The target is a lipocalin-like domain-containing protein from Bacteroidota. The site in question spans a hydrophobic helical stretch near its N-terminus and a β-sheet surface of mixed polar and nonpolar side chains.

Target sequence: MKTLLAGFAVAIAALACTNGSAEQSTTTPALVGTWQLQRGTLIEKGDTTVTDYTKKVSFIKIINDTHFAFMQHDLNKGADSTAVFVAGGGRYELNGNQYTEHLEYCNDRQWEGHDFTFTITLKGDTLVQQGVEKIEKAGIDRLNIEQYVRVKP

The starting design, a 65-residue minibinder, is: SNITLEEVSKETVVVGGRTYTVTAKVLSADDDPLPLLIIIIEDENGKKYYLVDLYEKEELAEALQ

Here is the predicted structure of the unmutated complex.
């Protein structure tokens, strides 16, 4: 066992404090931009599902100073049984590495009105967003990990 | 590209008299320079906590030695 893993059981609250401060940013946040989703990982009731978003679909998230928006579509112009279109958005807050989405708009209306707080990690042009999504009426209770790369202008 | 999810360790630790299960998984792909380390911590009541971080492939291999 590597020693780097031994302290995590009690450090979860302390890690939230060490990575963030409301007083850290005096510049345009590094989070602002257009991000292309590469992989999604869902962990639900012990089952892990990994989805490759670089094949057959395209999913982007656009983040400006106040709002996020995401959209996904299949790459076959909706022409067959694999057709997909997903979109949503709302306001967000960023406090250190704690990123909260207020999902005000969503094509699946049962998601609207829920707040989701994620921990973000930004390294170079890679953004990782991870957090628990829970919507009891929809039976959703899962860890969602999303890995993005920055889309360059 | 091939995506691999591998459990690389699972340990039981005792902190402050309480027992936790700590599981480490690595998510990687052949053409991705930044593999993802997923740490899952489960307490005695079944509550789970998650830590996720990015590592370069060489850096991750060294950290897991």

All structures here are modeled, and the effects on binding are estimates that no experiment has tested. Each mutant is compared with the parent sequence, the best design up to that point. Mutations are always in the binder.

Does K48Y strengthen or weaken the complex with the target?

Prediction: It does neither. With lysine or tyrosine at this fourth-strand position, the binder finds no reliable placement on the target. The starting design remains the parent sequence.

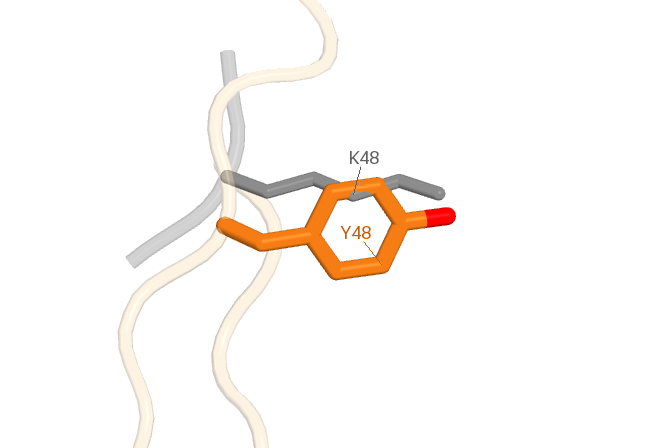
K48Y with the old binder laid onto the new pose, in the close-up colours of gray for the old side chain, orange for the new and blue for the target, though no target residue is near enough to draw here. Throughout, dashed lines are the polar contacts of just the one model drawn; the description keeps to bonds found in a majority of the models.

Is binding lower or higher after L34F, K48Y and D53F together?

Prediction: Much higher. The binder now settles into a defined pose. F34, in its third strand, rests on target K123 and T126, while Y48 lies against target K45 and G46 and hydrogen-bonds to the backbone of the former. F53 makes no lasting contact. K48Y was insufficient alone, but the individual contributions cannot be separated further. This mutant becomes the parent sequence.

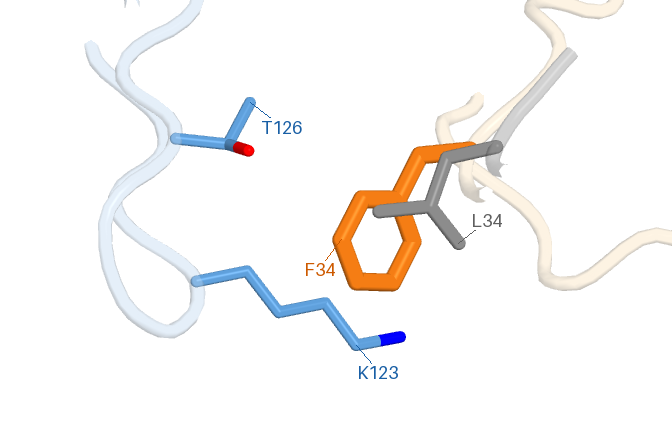
L34F beside target K123 and T126.

If you tried L51T, what outcome for binding would you anticipate?

Prediction: A decline. L51, in the fourth strand, lies against I12 of the target helix, whereas the shorter threonine only grazes target L15. Binder Y48 also loses touch with target G46. The parent sequence stays.

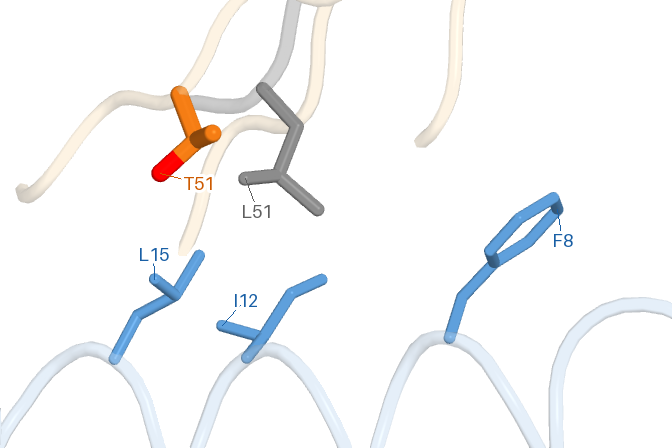
L51T with target F8, I12 and L15.

Do I3L, Y50F and E56I together strengthen or weaken the complex?

Prediction: They weaken it greatly, and no reliable pose survives. In the parent sequence, which is kept, I3 contacts target R39, V50 and D52, Y50 covers target I43 and L143, and E56 just brushes target K123. Shifting a methyl branch and removing a hydroxyl look conservative, but any of the three mutations could be responsible.

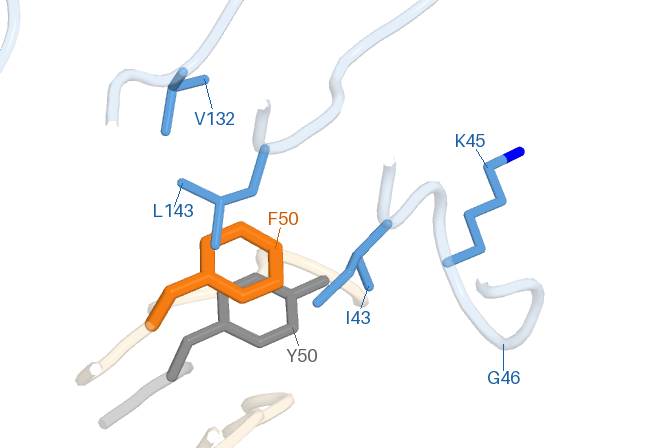
Y50F among target I43, K45, G46, V132 and L143.

Is binding lower or higher after E11D and L51Y?

Prediction: Lower. Shortening binder residue 11, in the first strand, trades contact with target L5 for a faint touch on target A6. Y51 keeps target I12 and also reaches target A16, but binder Y48 loses target G46. Wider coverage of the helix does not rescue the pair, and neither mutation is kept.

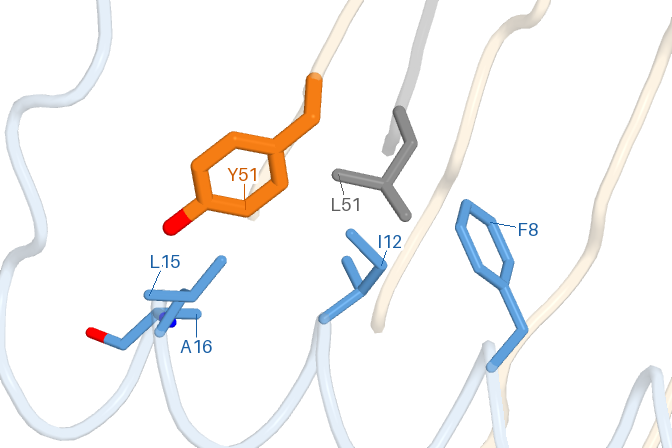
L51Y with target F8, I12, L15 and A16.

What would you anticipate for binding from L51E?

Prediction: An improvement. Glutamate gives up leucine's steady contact with target I12, while binder L36 gains one with target V128. The binder may sit better against the sheet, but the contacts at position 51 do not explain why glutamate helps when threonine hurts. This mutant is the new parent sequence.

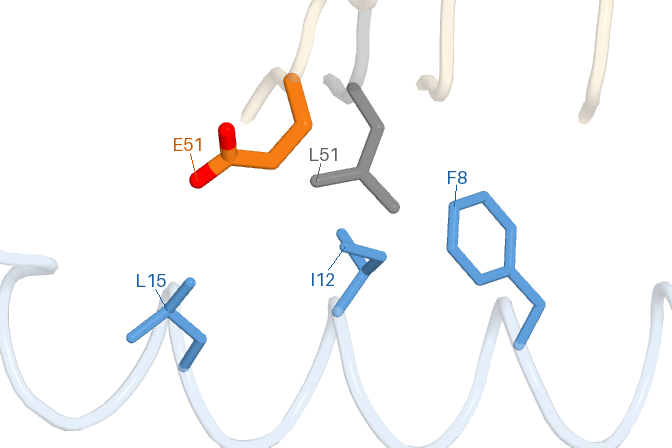
L51E with target F8, I12 and L15.

Do Y20W and D32W strengthen or weaken the complex?

Prediction: They weaken it. W20, in the second strand, reaches target I12, which the tyrosine did not steadily do. In the binder's loop, W32 leans on target T126 and Q147, giving up aspartate's salt bridge to target R39 and hydrogen bond to target Q147. The pose shifts, and the added nonpolar contacts may not repay the lost polar ones. The parent sequence is unchanged.

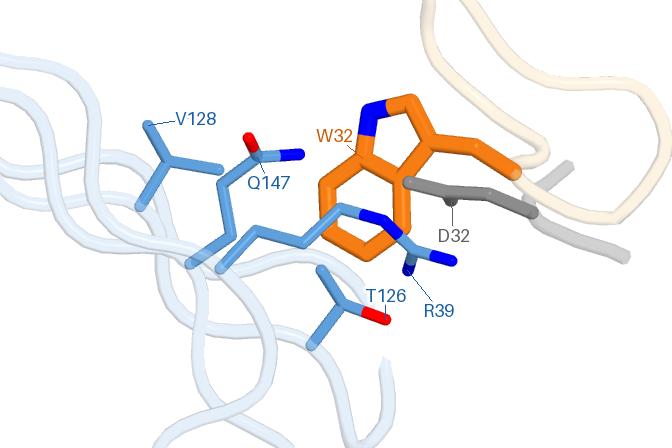
D32W with target R39, T126, V128 and Q147.

Is binding lower or higher after A63L?

Prediction: Higher. Alanine in the binder's helix has no steady partner, whereas the longer leucine reaches target L4. This pairing of hydrophobic side chains plausibly accounts for the gain, and A63L joins the parent sequence.

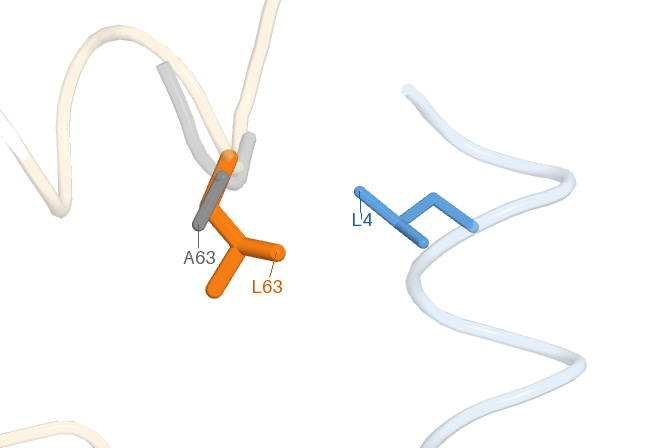
A63L beside target L4.

If you tried N45D, what outcome would you anticipate?

Prediction: Essentially no change in binding. Neither side chain at this binder loop position holds on to the target, so the new charge seems to have little to act on. The parent sequence keeps N45.

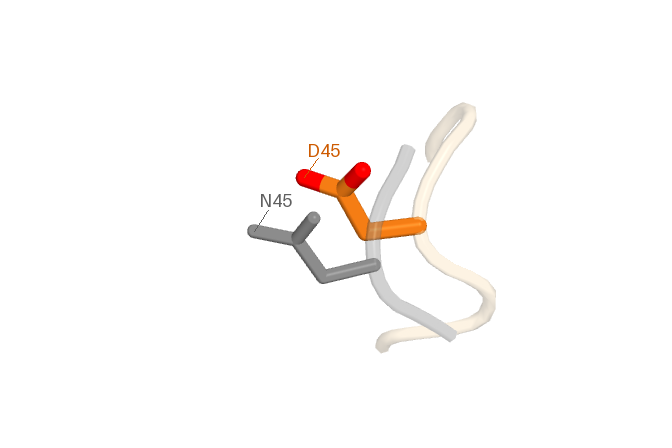
N45D, with no target residue close enough to draw.

Do F34L, L37M and I41R strengthen or weaken the complex?

Prediction: They weaken it greatly. All lie in the binder's third strand. L34 retains phenylalanine's partners, target K123 and T126, but M37 loses target F8, R41 loses target I12 and A13, and the pose shifts. A charged arginine is a likely mismatch for the hydrophobic helix, though its effect is not isolated. None is carried forward.

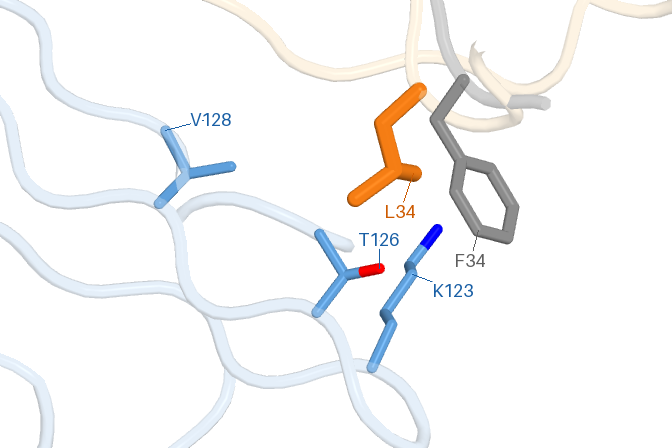
F34L with target K123, T126 and V128.

Is binding lower or higher after Y50R?

Prediction: Much lower. Y50, in the fourth strand, covers target I43, V132 and L143. Arginine forms a salt bridge with target D141 but lets go of target V132. A broad ring apparently suits this nonpolar patch better than a flexible charged chain, so the parent sequence keeps Y50.

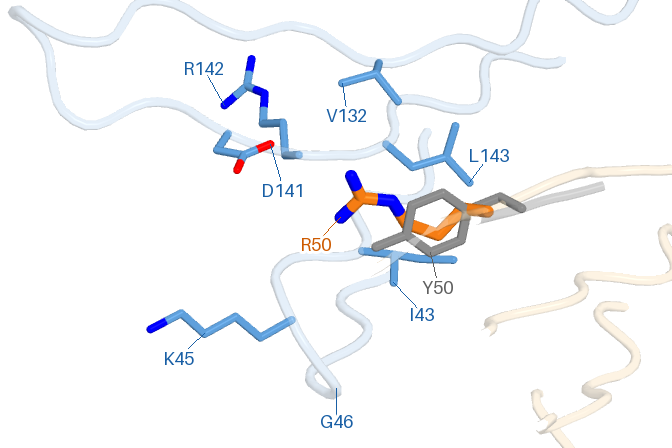
Y50R with target I43, V132, D141 and L143.

What outcome for binding would you anticipate from D32E?

Prediction: A large decline. Glutamate preserves the salt bridge to target R39 and hydrogen-bonds to target Q147, yet binder L36 loses target V128 and binder Y50 loses target V132. The extra methylene may push the binder slightly out of register with the sheet. D32 is retained.

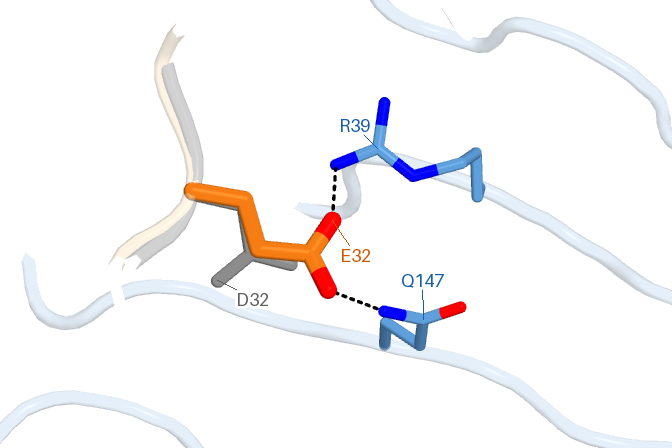
D32E with target R39 and Q147.

Do K25T, L54D and L64M strengthen or weaken the complex?

Prediction: They weaken it greatly. T25, in the second strand, lacks lysine's hydrogen bond to target T48. D54, in the fourth, exchanges leucine's packing on target T121, K123 and V128 for a salt bridge to target K123. M64, in the helix, touches target L4 as well as target L5, but binder L63 loses target L4. The lost packing and hydrogen bond probably outweigh the gains. The parent sequence stands.

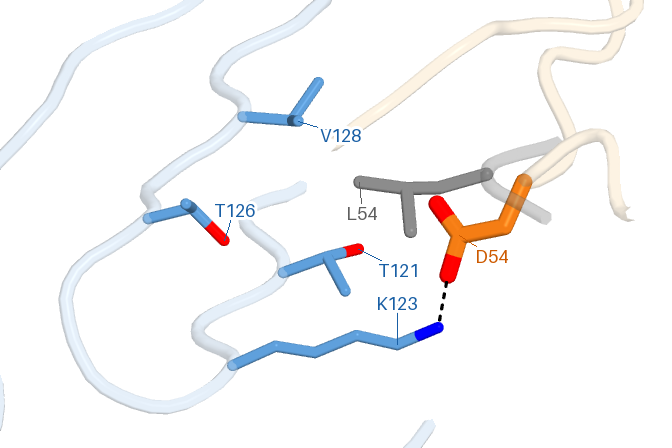
L54D with target T121, K123, T126 and V128.

Is binding lower or higher after L27G?

Prediction: Much lower. L27, in the second strand, rests on target V50, while glycine scarcely reaches target R39. Binder I3 and L5 move onto target V50, but binder L36 loses target V128. Glycine removes a hydrophobic contact and may also loosen the strand. It is not kept.

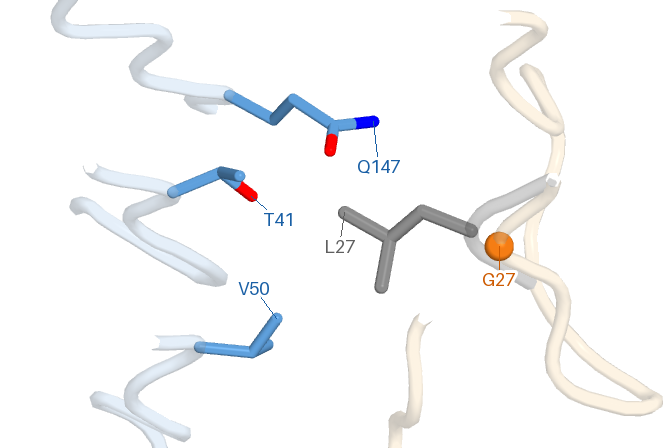
L27G with target T41, V50 and Q147.

If you tried D32E, V52H and E62Y together, what would you anticipate?

Prediction: A large decline in binding. E32 still pairs with target R39, and helix position 62 has no steady partner before or after. V52, in the fourth strand, contacts target Q130 and I145; histidine loses the latter, touches target V128 and hydrogen-bonds to target T121 and Q130. D32E alone is already very costly, so the histidine's effect is unclear. The parent sequence stays.

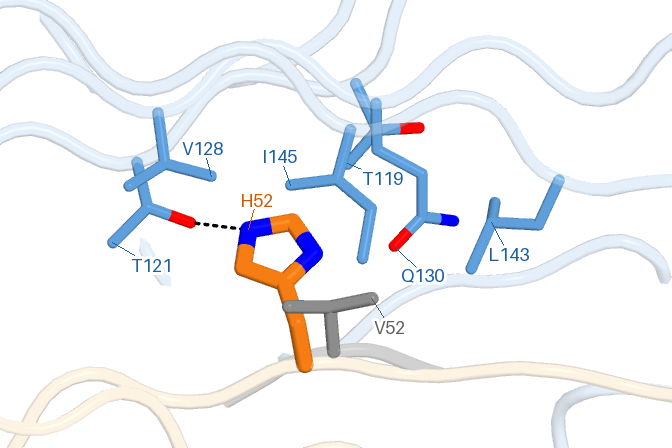
V52H with target T121, V128, Q130 and I145.

Do P35A and E62R strengthen or weaken the complex?

Prediction: They strengthen it. Neither position steadily touches the target before or after, so the effect is probably indirect. Replacing proline frees a backbone NH in the third strand, and arginine reverses a charge on the helix. The backbone of binder L54 gains a hydrogen bond to target K123, although binder L36 loses target Q147 and binder L63 slips away from target L4. Both mutations enter the parent sequence.

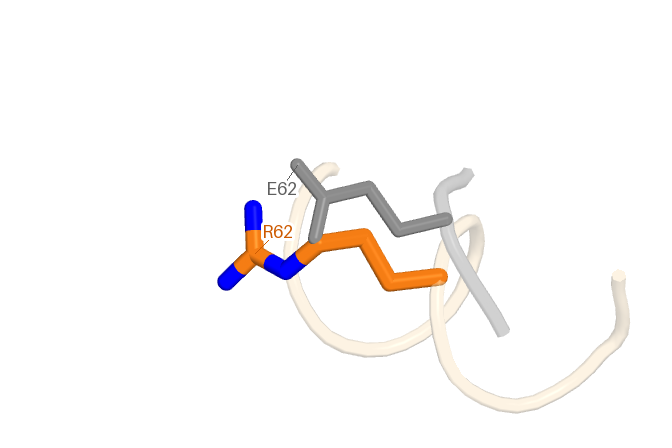
E62R, with no target residue close enough to draw.

Is binding lower or higher after I40R and E51I?

Prediction: Much lower. I51 picks up target I12, but R40, in the third strand, loses isoleucine's contact with target I43. Binder K25 also loses its hydrogen bond to target T48, and binder Y48 its packing on target K45 and G46. This edge of the interface seems to come loose, and neither mutation is kept.

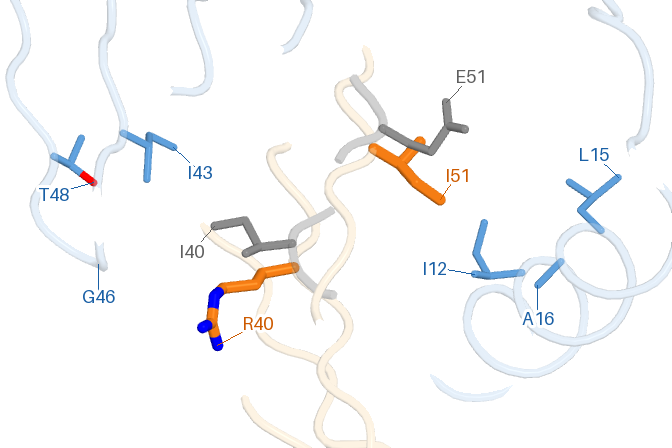
E51I and I40R with target I12, L15, A16, I43, G46 and T48.

What would you anticipate from L5H, Y48E and L63P?

Prediction: A large decline in binding. H5, in the first strand, keeps target T48 and adds target V50. E48, however, only skims target K45 and G46, without tyrosine's hydrogen bond to the backbone. P63 loses a faint touch on target L4 and may disrupt the binder's helix. The pose shifts, and the blame cannot be assigned to one mutation. The parent sequence is retained.

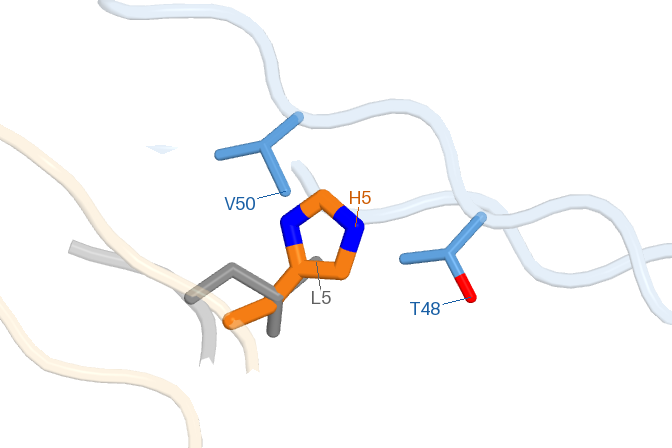
L5H with target T48 and V50.

Do L54E and L64F strengthen or weaken the complex?

Prediction: They weaken it. E54 keeps the backbone hydrogen bond to target K123 and still touches target V128, but no longer packs against target T121 or K123. F64 loses leucine's slight contact with target L5, and binder D32 its hydrogen bond to target Q147. As with aspartate, an acid at position 54 appears a poor substitute for leucine, though neither was tried alone. This mutant is set aside.

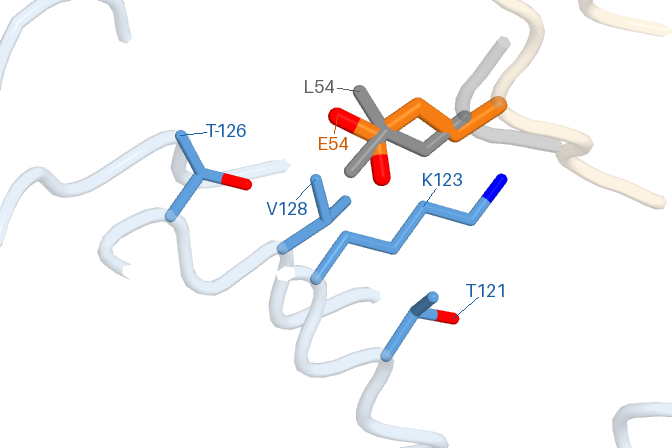
L54E with target T121, K123, T126 and V128.

The best design overall carries L34F, P35A, K48Y, L51E, D53F, E62R and A63L. It has a confidently modeled interface and is predicted to bind far better than the start.

Final sequence: SNITLEEVSKETVVVGGRTYTVTAKVLSADDDPFALLIIIIEDENGKYYYEVFLYEKEELARLLQ

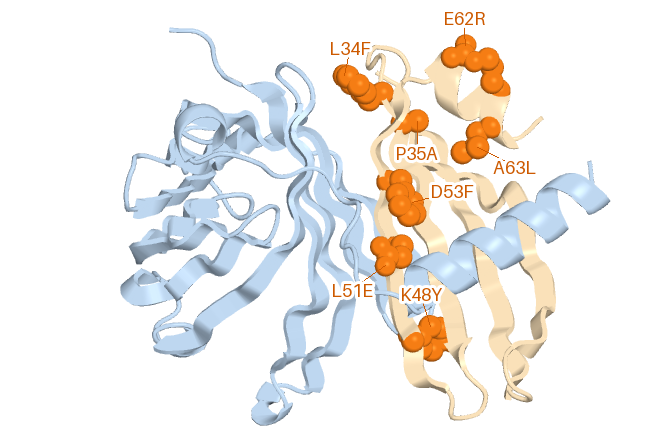
The final complex, with the target pale blue, the binder pale orange and the side chains that differ from the start as orange spheres.

What does this target want from a binder?

The predictions favor largely nonpolar strands laid across its sheet. Binder Y50 supplies a ring for target I43, V132 and L143, and F34 one for target K123 and T126. Aliphatic side chains fill in around them: binder I3 and L27 on target V50, binder I40 on target I43, binder I38 and V52 on target I145, and binder L36 and L54 on target V128. Binder V22, L37 and I39 meet A9, F8 and I12 of the target helix.

The favored polar contacts are a short acid, binder D32, for target R39 and Q147, and hydrogen bonds from binder K25 to target T48 and from binder Y48 to the backbone of target K45. Binder E51, L63 and the A35/R62 pair also help in the models, despite little direct contact in the final complex.

The predictions argue against lengthening binder D32, stripping binder L27 to glycine, or trading nonpolar packing for a salt bridge, most clearly at binder position 50. They also caution against charges at binder positions 40, 41 and 54, though these appear only alongside other mutations.